# Tuning a minibinder against a DUF3090 family protein

The target was a DUF3090 family protein from Actinomycetota.

Target sequence: MAMNNLGPAEWFVVGAIGPPGKRRFYFQVVADGNRHSLLAEKQQVEALASQGWRSLQRSGVEVDATAVESILSSDLEIDDPAGGEDFRVGTINVGIRPSGLMNISFESDRDEQGLMFMVSPEQFRAMALLARRLVRAGRPICPWCRLPKNPDGHECPARN

Starting binder sequence: MEFVKGVTRDDIGKESEHDGERMTLLDIEFFGDLVILYYRVHDPDEPDSIREPFIQVKKEDLLQ

Predicted structure:
């Protein structure tokens, strides 16, 4: 496994490119002046956001809400990699030290490439909140049940 | 990671060892032909640290 250790992230976000129902999701990290783009599936984005947040909560580390809000107020739009992403994600690891320092790693699903970097709890929390908004924003709302719809079909519980 | 071969839902909660690291399978989620496996890695040298990897694989890769 060729793991590229980027050190502290200056910027760690998730974004989506493309129309609803056909979006490509990317994690993007900037560290040591370099931008890395990682192609991910929607379920991997959801898994990192939920499981990483649960891990962070279990750690007992305090998260500064003002710092999270500051990050969320910044420019968080990704650049479209246009097929130039570093690799497609297979394995994601979330590590949390007692100090609160988080180690995140992404490993390719096709070869022996990998990236690892460090983020603060606040950087991670902001990314996780952005991920939730991003996943929700891609679904049209059903006018009868007021729930998001899958683009290809929807079994509406409010309609008889 | 190639430690996912042969894993099933019956393995949830069981420890295994991969590349010298003990880990517990926490959960399996299915998404059509894709599967996500969730693990907790146990590090006796750093018991207060959390390490919880998850891996997406093709369902066919579990058939060993």
């Amino acid at each position: 496994m060729a793991m590229n250790n980027l050190g502290p992230a200056e910027w760690f976000v998730v974004g989506a490119i493309g129309p609803p129902g056909k979006r490509r999701f990317y994690f993007q990290v900037v560290a040591d002046g370099n931008r890395h783009s990682l192609l991910a599936e929607k379920q991997q984005v959801e898994a990192l956001a939920s499981q990483g947040w649960r891990s962070l909560q279990r750690s007992g580390v305090e998260v500064d809400a003002t710092a999270v809000e500051s990050i969320l107020s910044s420019d968080l739009e990704i650049d479209d990699p246009a097929g130039g992403e570093d690799f497609r994600v297979g394995t994601i690891n979330v590590g949390i030290r007692p100090s609160g320092l988080m180690n995140i790693s992404f490993e390719s699903d096709r070869d022996e490439q990998g990236l690892m970097f460090m983020v603060s709890p606040e950087q991670f929390r902001a990314m996780a909140l952005l991920a939730r908004r991003l996943v929700r924003a891609g679904r049209p709302i059903c006018p009868w049940c007021r729930l998001p719809k899958n683009p290809d079909g929807h079994e509406c519980p409010a309609r008889n | 990671m190639e430690f996912v071969k042969g894993v099933t839902r019956d393995d949830i909660g069981k420890e295994s060892e991969h590349d010298g690291e003990r880990m517990t399978l926490l959960d399996i989620e299915f998404f059509g032909d894709l599967v996500i496996l969730y693990y907790r890695v146990h590090d006796p040298d750093e018991p207060d640290s959390i390490r919880e990897p998850f891996i997406q694989v093709k369902k066919e890769d579990l058939l060993q």

All structures and effects here were computed rather than measured, with each effect judged by comparing predicted interfaces.

## The binder's middle strands

The first mutant, Ile36Leu, was predicted to be harmless. On the binder's third strand, leucine packed against the target's Gln43 just as isoleucine had, consistent with their equal size and similar nonpolar character. The starting sequence remained the working design, the one on which each new mutant was built and against which it was judged.

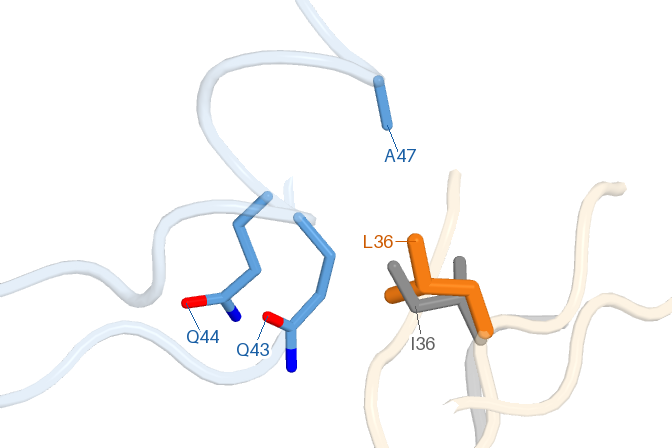
Ile36Leu beside target Gln43, Gln44 and Ala47, with the old side chain in gray, the new one in orange and target residues in blue. Dashes in these pictures mark polar contacts in a single prediction; the text counts only contacts that most of the models share.

Leu34Lys, on the same strand, was favored by the calculation. Leucine had only grazed the target's Gln43, whereas lysine formed a salt bridge with Glu41 in a target loop. Binder Gln56 also gained a hydrogen bond to Glu41. The likely benefit came from replacing an underused nonpolar side chain with a positive charge near an acidic one. Lys34 entered the working design.

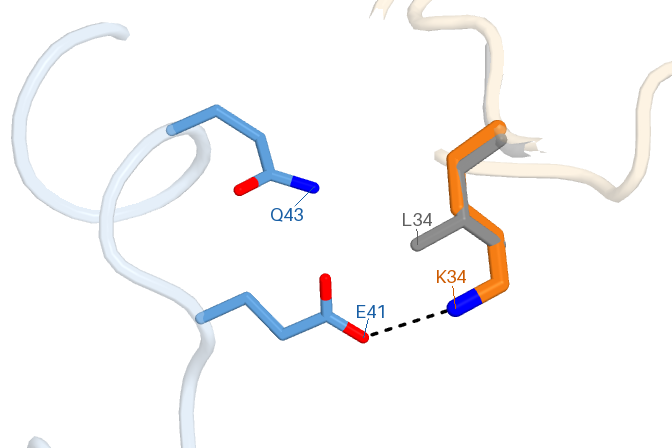
Leu34Lys with target Glu41 and Gln43.

The calculation strongly disfavored Tyr38Glu. The tyrosine, also on the third strand, had rested against Ala47 and Gln51 on the target's helical face, and with glutamate no reliable pose emerged. A short, charged side chain was probably a poor substitute for a broad ring on that surface. Tyr38 stayed.

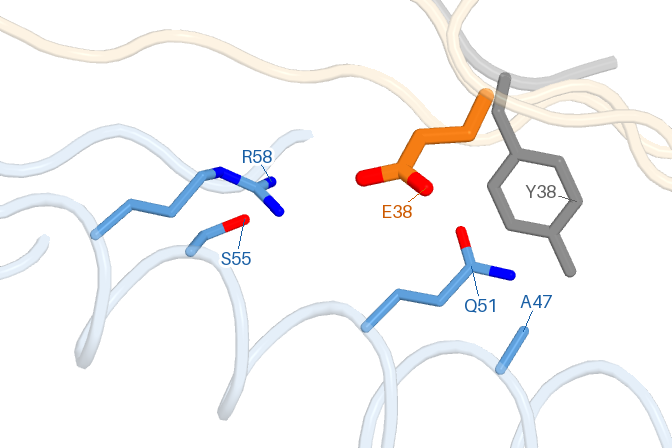
Tyr38Glu with target Ala47, Gln51, Ser55 and Arg58.

The reverse exchange on the second strand, Glu29Tyr, was predicted to be helpful. Glutamate had made no lasting contact, but tyrosine packed on the target's Ala47 and hydrogen-bonded to its Gln51, a fitting role for a nonpolar ring with a polar tip.

Neighboring binder residues adjusted. Tyr38 gave up Ala47, Ile36 moved from Gln43 to Gln44, Phe31 reached Glu41, and Lys34 traded Glu41 for the target's Asp109. Tyr29 was carried forward.

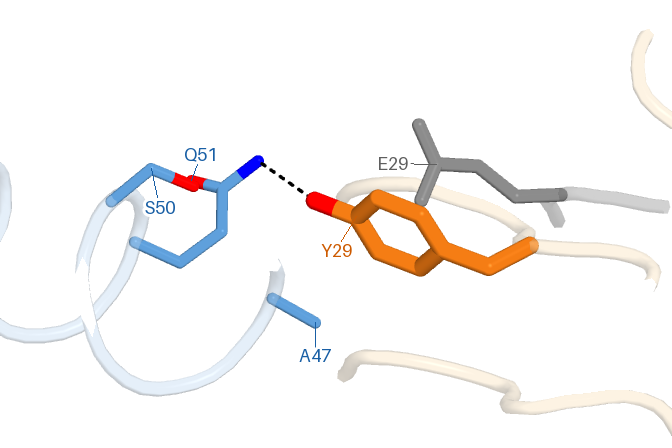
Glu29Tyr with target Ala47, Ser50 and Gln51.

## The strand pairing and the helical face

Arg51Leu was predicted to be very harmful. This position lay on the binder's fourth strand, which paired with a target strand through backbone hydrogen bonds. Arginine had only brushed the target's Val94 and Gly95, yet the leucine mutant could not be placed with confidence. Such faint contacts did not explain the result. Arg51 was retained.

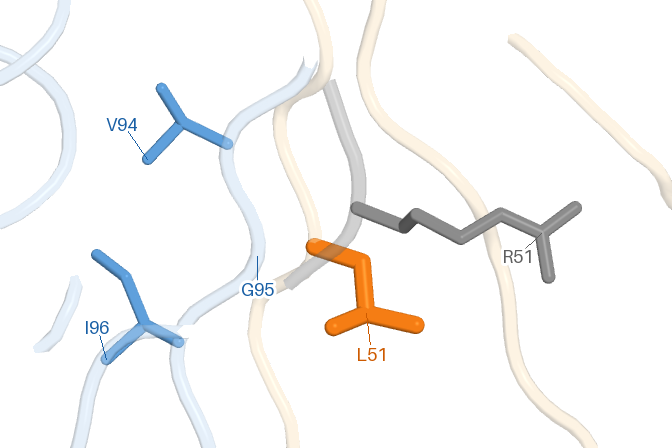
Arg51Leu with target Val94, Gly95 and Ile96.

Farther along that strand, Gln56Leu was disfavored. Glutamine had hydrogen-bonded to the target's Gln44, packed on Gly90 and made a hydrogen bond involving backbone with Thr91. In a shifted pose, leucine packed on Gln44, Ala47 and Ile92 and paired its backbone with Ile92.

Binder Lys34 returned from Asp109 to Glu41, Tyr29 lost Ala47, and Tyr38 lost a hydrogen bond to the target's Ser55. The new packing apparently did not make up for the amide's hydrogen bonding and the original alignment, and the mutation was dropped.

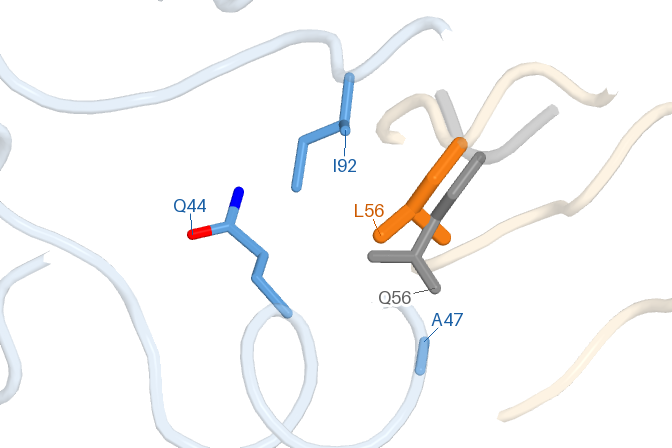
Gln56Leu with target Gln44, Ala47 and Ile92, the old binder superimposed on the new pose.

Glu52Leu was also predicted to be harmful. Binder Glu52 had linked two parts of the target, hydrogen-bonding to helical Ser55 through its side chain and to Val94 through its backbone. The mutant adopted a different pose, with leucine against Ala47, Leu48, Gln51 and Ile92 and its backbone paired with Ile92. This suggested that the polar glutamate helped set the register of the paired strands, while leucine was drawn to a more nonpolar patch. The working design kept Glu52.

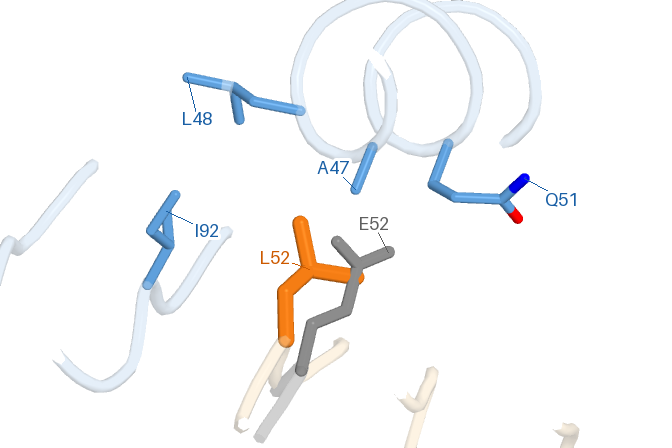
Glu52Leu with target Ala47, Leu48, Gln51 and Ile92, the old binder superimposed on the new pose.

Back on the second strand, Tyr29Leu was heavily disfavored. Leucine scarcely reached the target's Ala47 and could not reproduce the hydrogen bond to Gln51. Binder Lys34 switched to Glu41 and Ile36 regained Gln43, but Phe31 lost Glu41 and Gln56 lost its packing on Gly90. Since both glutamate and leucine fared worse than tyrosine, the position seemed to need reach, packing and hydrogen bonding together. Tyr29 remained.

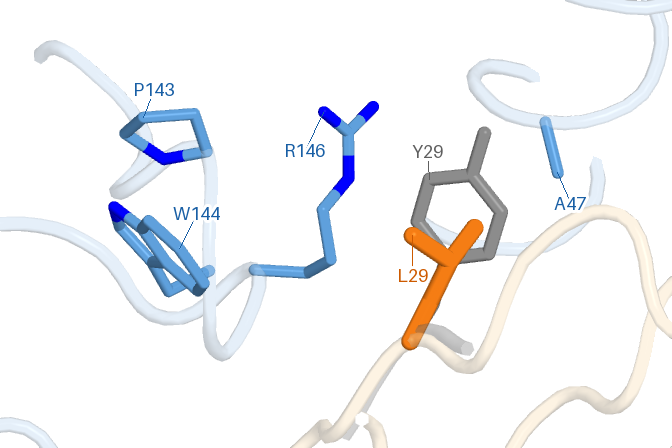
Tyr29Leu with target Ala47, Pro143, Trp144 and Arg146, the old binder superimposed on the new pose.

The calculation strongly disfavored Phe54Leu as well. From the fourth strand, the phenylalanine had nestled between the target's helical Ala47, Leu48 and Gln51 and its strand residues Ile92 and Val94, while pairing its backbone with Ile92. Leucine yielded no trustworthy pose. Although nonpolar, it was probably too small, or the wrong shape, to fill this groove. Phe54 was kept.

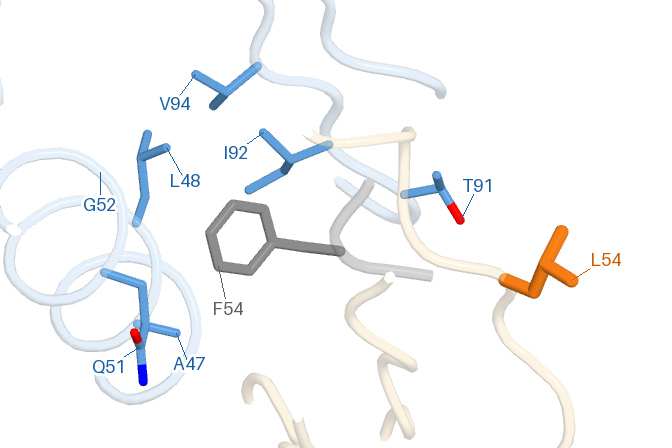
Phe54Leu laid onto the earlier pose, with target Ala47, Leu48, Gln51, Gly52, Thr91, Ile92 and Val94.

Arg51Tyr was predicted to be neutral. In place of arginine's glancing contacts with the target's Val94 and Gly95, tyrosine packed on Asn93 and hydrogen-bonded to it. A positive charge was therefore not essential here. Given the leucine result, a large side chain with a polar end may have been what mattered. With no clear gain, Arg51 stayed.

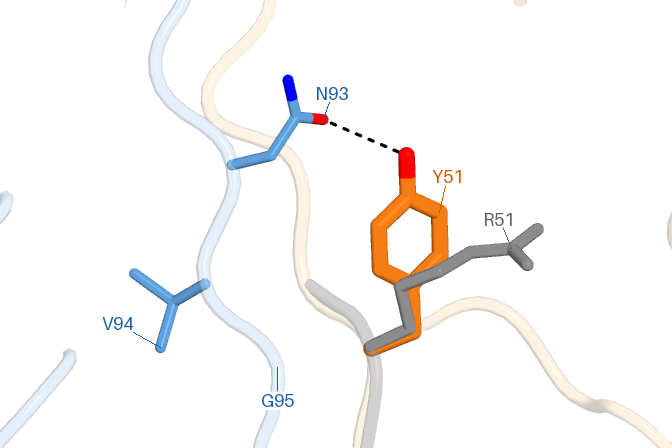
Arg51Tyr with target Asn93, Val94 and Gly95.

Gln56Arg was predicted to be severely harmful. The binder took up another pose, in which arginine had no consistent partner to replace the target's Gln44, Gly90 and Thr91. Neither nonpolar leucine nor long, charged arginine had preserved the arrangement, which pointed to a preference for a neutral polar side chain of glutamine's size. The mutation was discarded.

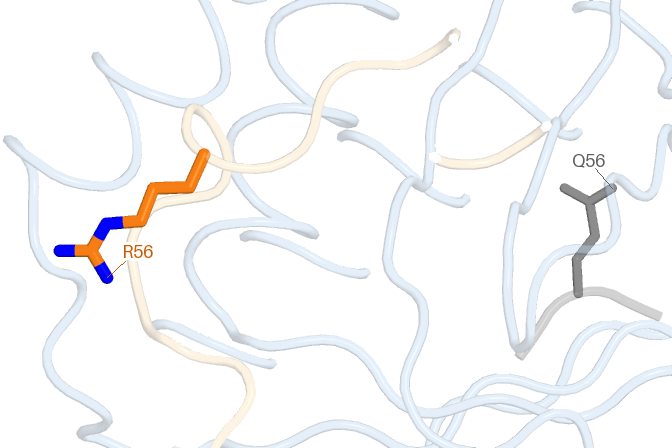
Gln56Arg, with the old binder superimposed on the new pose and no target residue near enough to draw.

Pro53Arg, in the middle of the fourth strand, was favored. Proline had made only slight contact with the target's Ile92 and Asn93, whereas arginine lay against Thr91 and hydrogen-bonded to Asn93. Its long chain and polar tip plausibly suited these polar strand residues, and removing proline, which fits poorly in strands, may have helped too.

Elsewhere, binder Lys34 exchanged Asp109 for Glu41, Ile36 regained Gln43, and Gln56 packed on Gln44. Binder Tyr38 lost its hydrogen bond to Ser55, and Asp48 left the target's Pro98. Arg53 joined the working design.

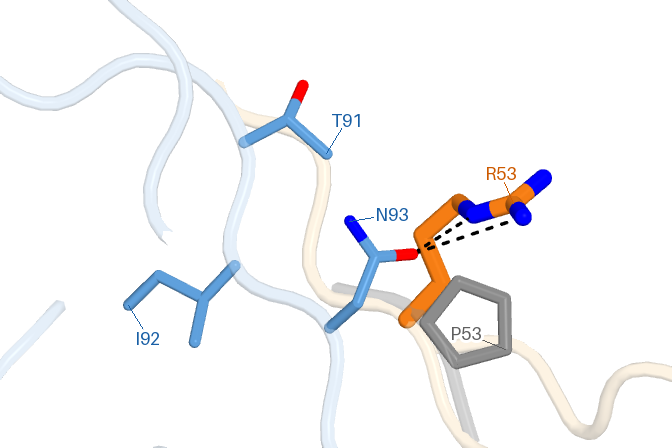
Pro53Arg with target Thr91, Ile92 and Asn93.

## Around the target's Glu41, Gln43 and Gln44

The calculation disfavored Ile36Phe. Isoleucine had packed on the target's Gln43 and Gln44, while the larger ring sat against Gln44 and Ala47. Binder Gln56 also lost its backbone hydrogen bond with the target's Gly90, so the added bulk may have loosened that end of the strand pairing. Ile36 was retained.

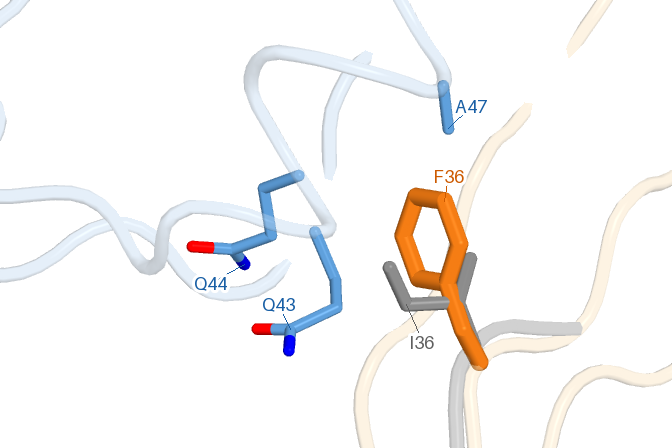
Ile36Phe with target Gln43, Gln44 and Ala47.

On the second strand, Phe31Ser was predicted to be harmless. Phenylalanine had packed on the target's Glu41 and Gln43, and serine kept only Gln43. Binder Gln56 moved its hydrogen bond from Gln44 to Gln43. The ring apparently contributed little against these polar residues, but serine offered no advantage and was not adopted.

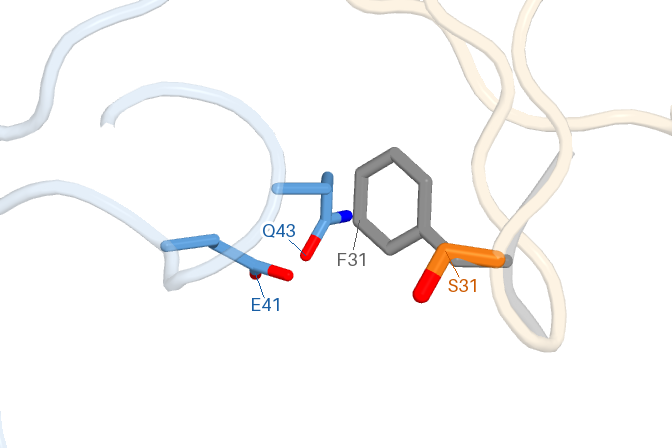
Phe31Ser with target Glu41 and Gln43.

Phe31Met was likewise neither favored nor disfavored. The flexible methionine preserved packing on the target's Glu41 and Gln43, further evidence of a tolerant position. Phe31 stayed in place.

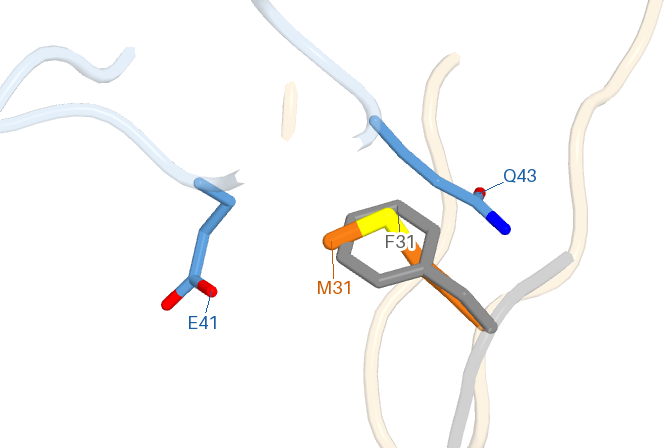
Phe31Met with target Glu41 and Gln43.

Ile36Leu, now made in the updated working design, was again predicted to be neutral. Leucine kept the packing on the target's Gln43 and Gln44, and binder Tyr29 gained contact with Gln43 without an evident benefit. The site seemed to accept either aliphatic shape, and isoleucine was left unchanged.

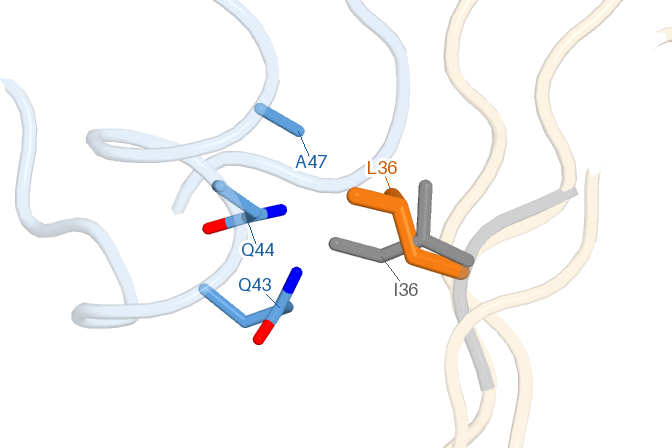
Ile36Leu in the updated design, with target Gln43, Gln44 and Ala47.

## The complete interface

The best design combined Glu29Tyr, Leu34Lys and Pro53Arg. The calculation favored it strongly over the starting binder and modelled its interface with confidence.

Final binder sequence: MEFVKGVTRDDIGKESEHDGERMTLLDIYFFGDKVILYYRVHDPDEPDSIRERFIQVKKEDLLQ

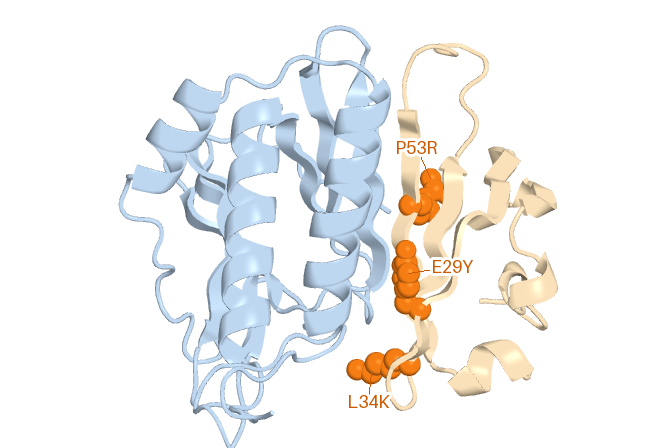
The whole final complex, with the target in pale blue, the binder in pale orange and side chains that differ from the start as orange spheres.

Against this target, the predictions favored a binder that paired strands with it while covering the adjoining helical face. The backbones of binder Ile50, Glu52, Phe54 and Gln56 bonded to target Ile96, Val94, Ile92 and Gly90, respectively. Aromatic side chains appeared to anchor the packing, with Phe54 in the groove by Leu48 and Ile92, Tyr38 against Gln51, and Tyr29 on Ala47 with a hydrogen bond to Gln51.

Around that core, the predictions favored matched polar groups: binder Glu52 for Ser55, Gln56 for Gln44, Arg53 for Thr91 and Asn93, and Lys34 for Glu41. Binder Glu46 also formed a salt bridge with target Arg97, though it was never varied. Position 36 suited a medium aliphatic side chain, position 51 accepted arginine or tyrosine, and position 31 was permissive.

The calculation argued against trading the aromatic anchors for smaller side chains, placing leucine at 51, 52 or 56, putting arginine at 56, or enlarging 36 to phenylalanine. Every predicted gain came from giving a poorly engaged position a side chain that complemented the nearby target surface.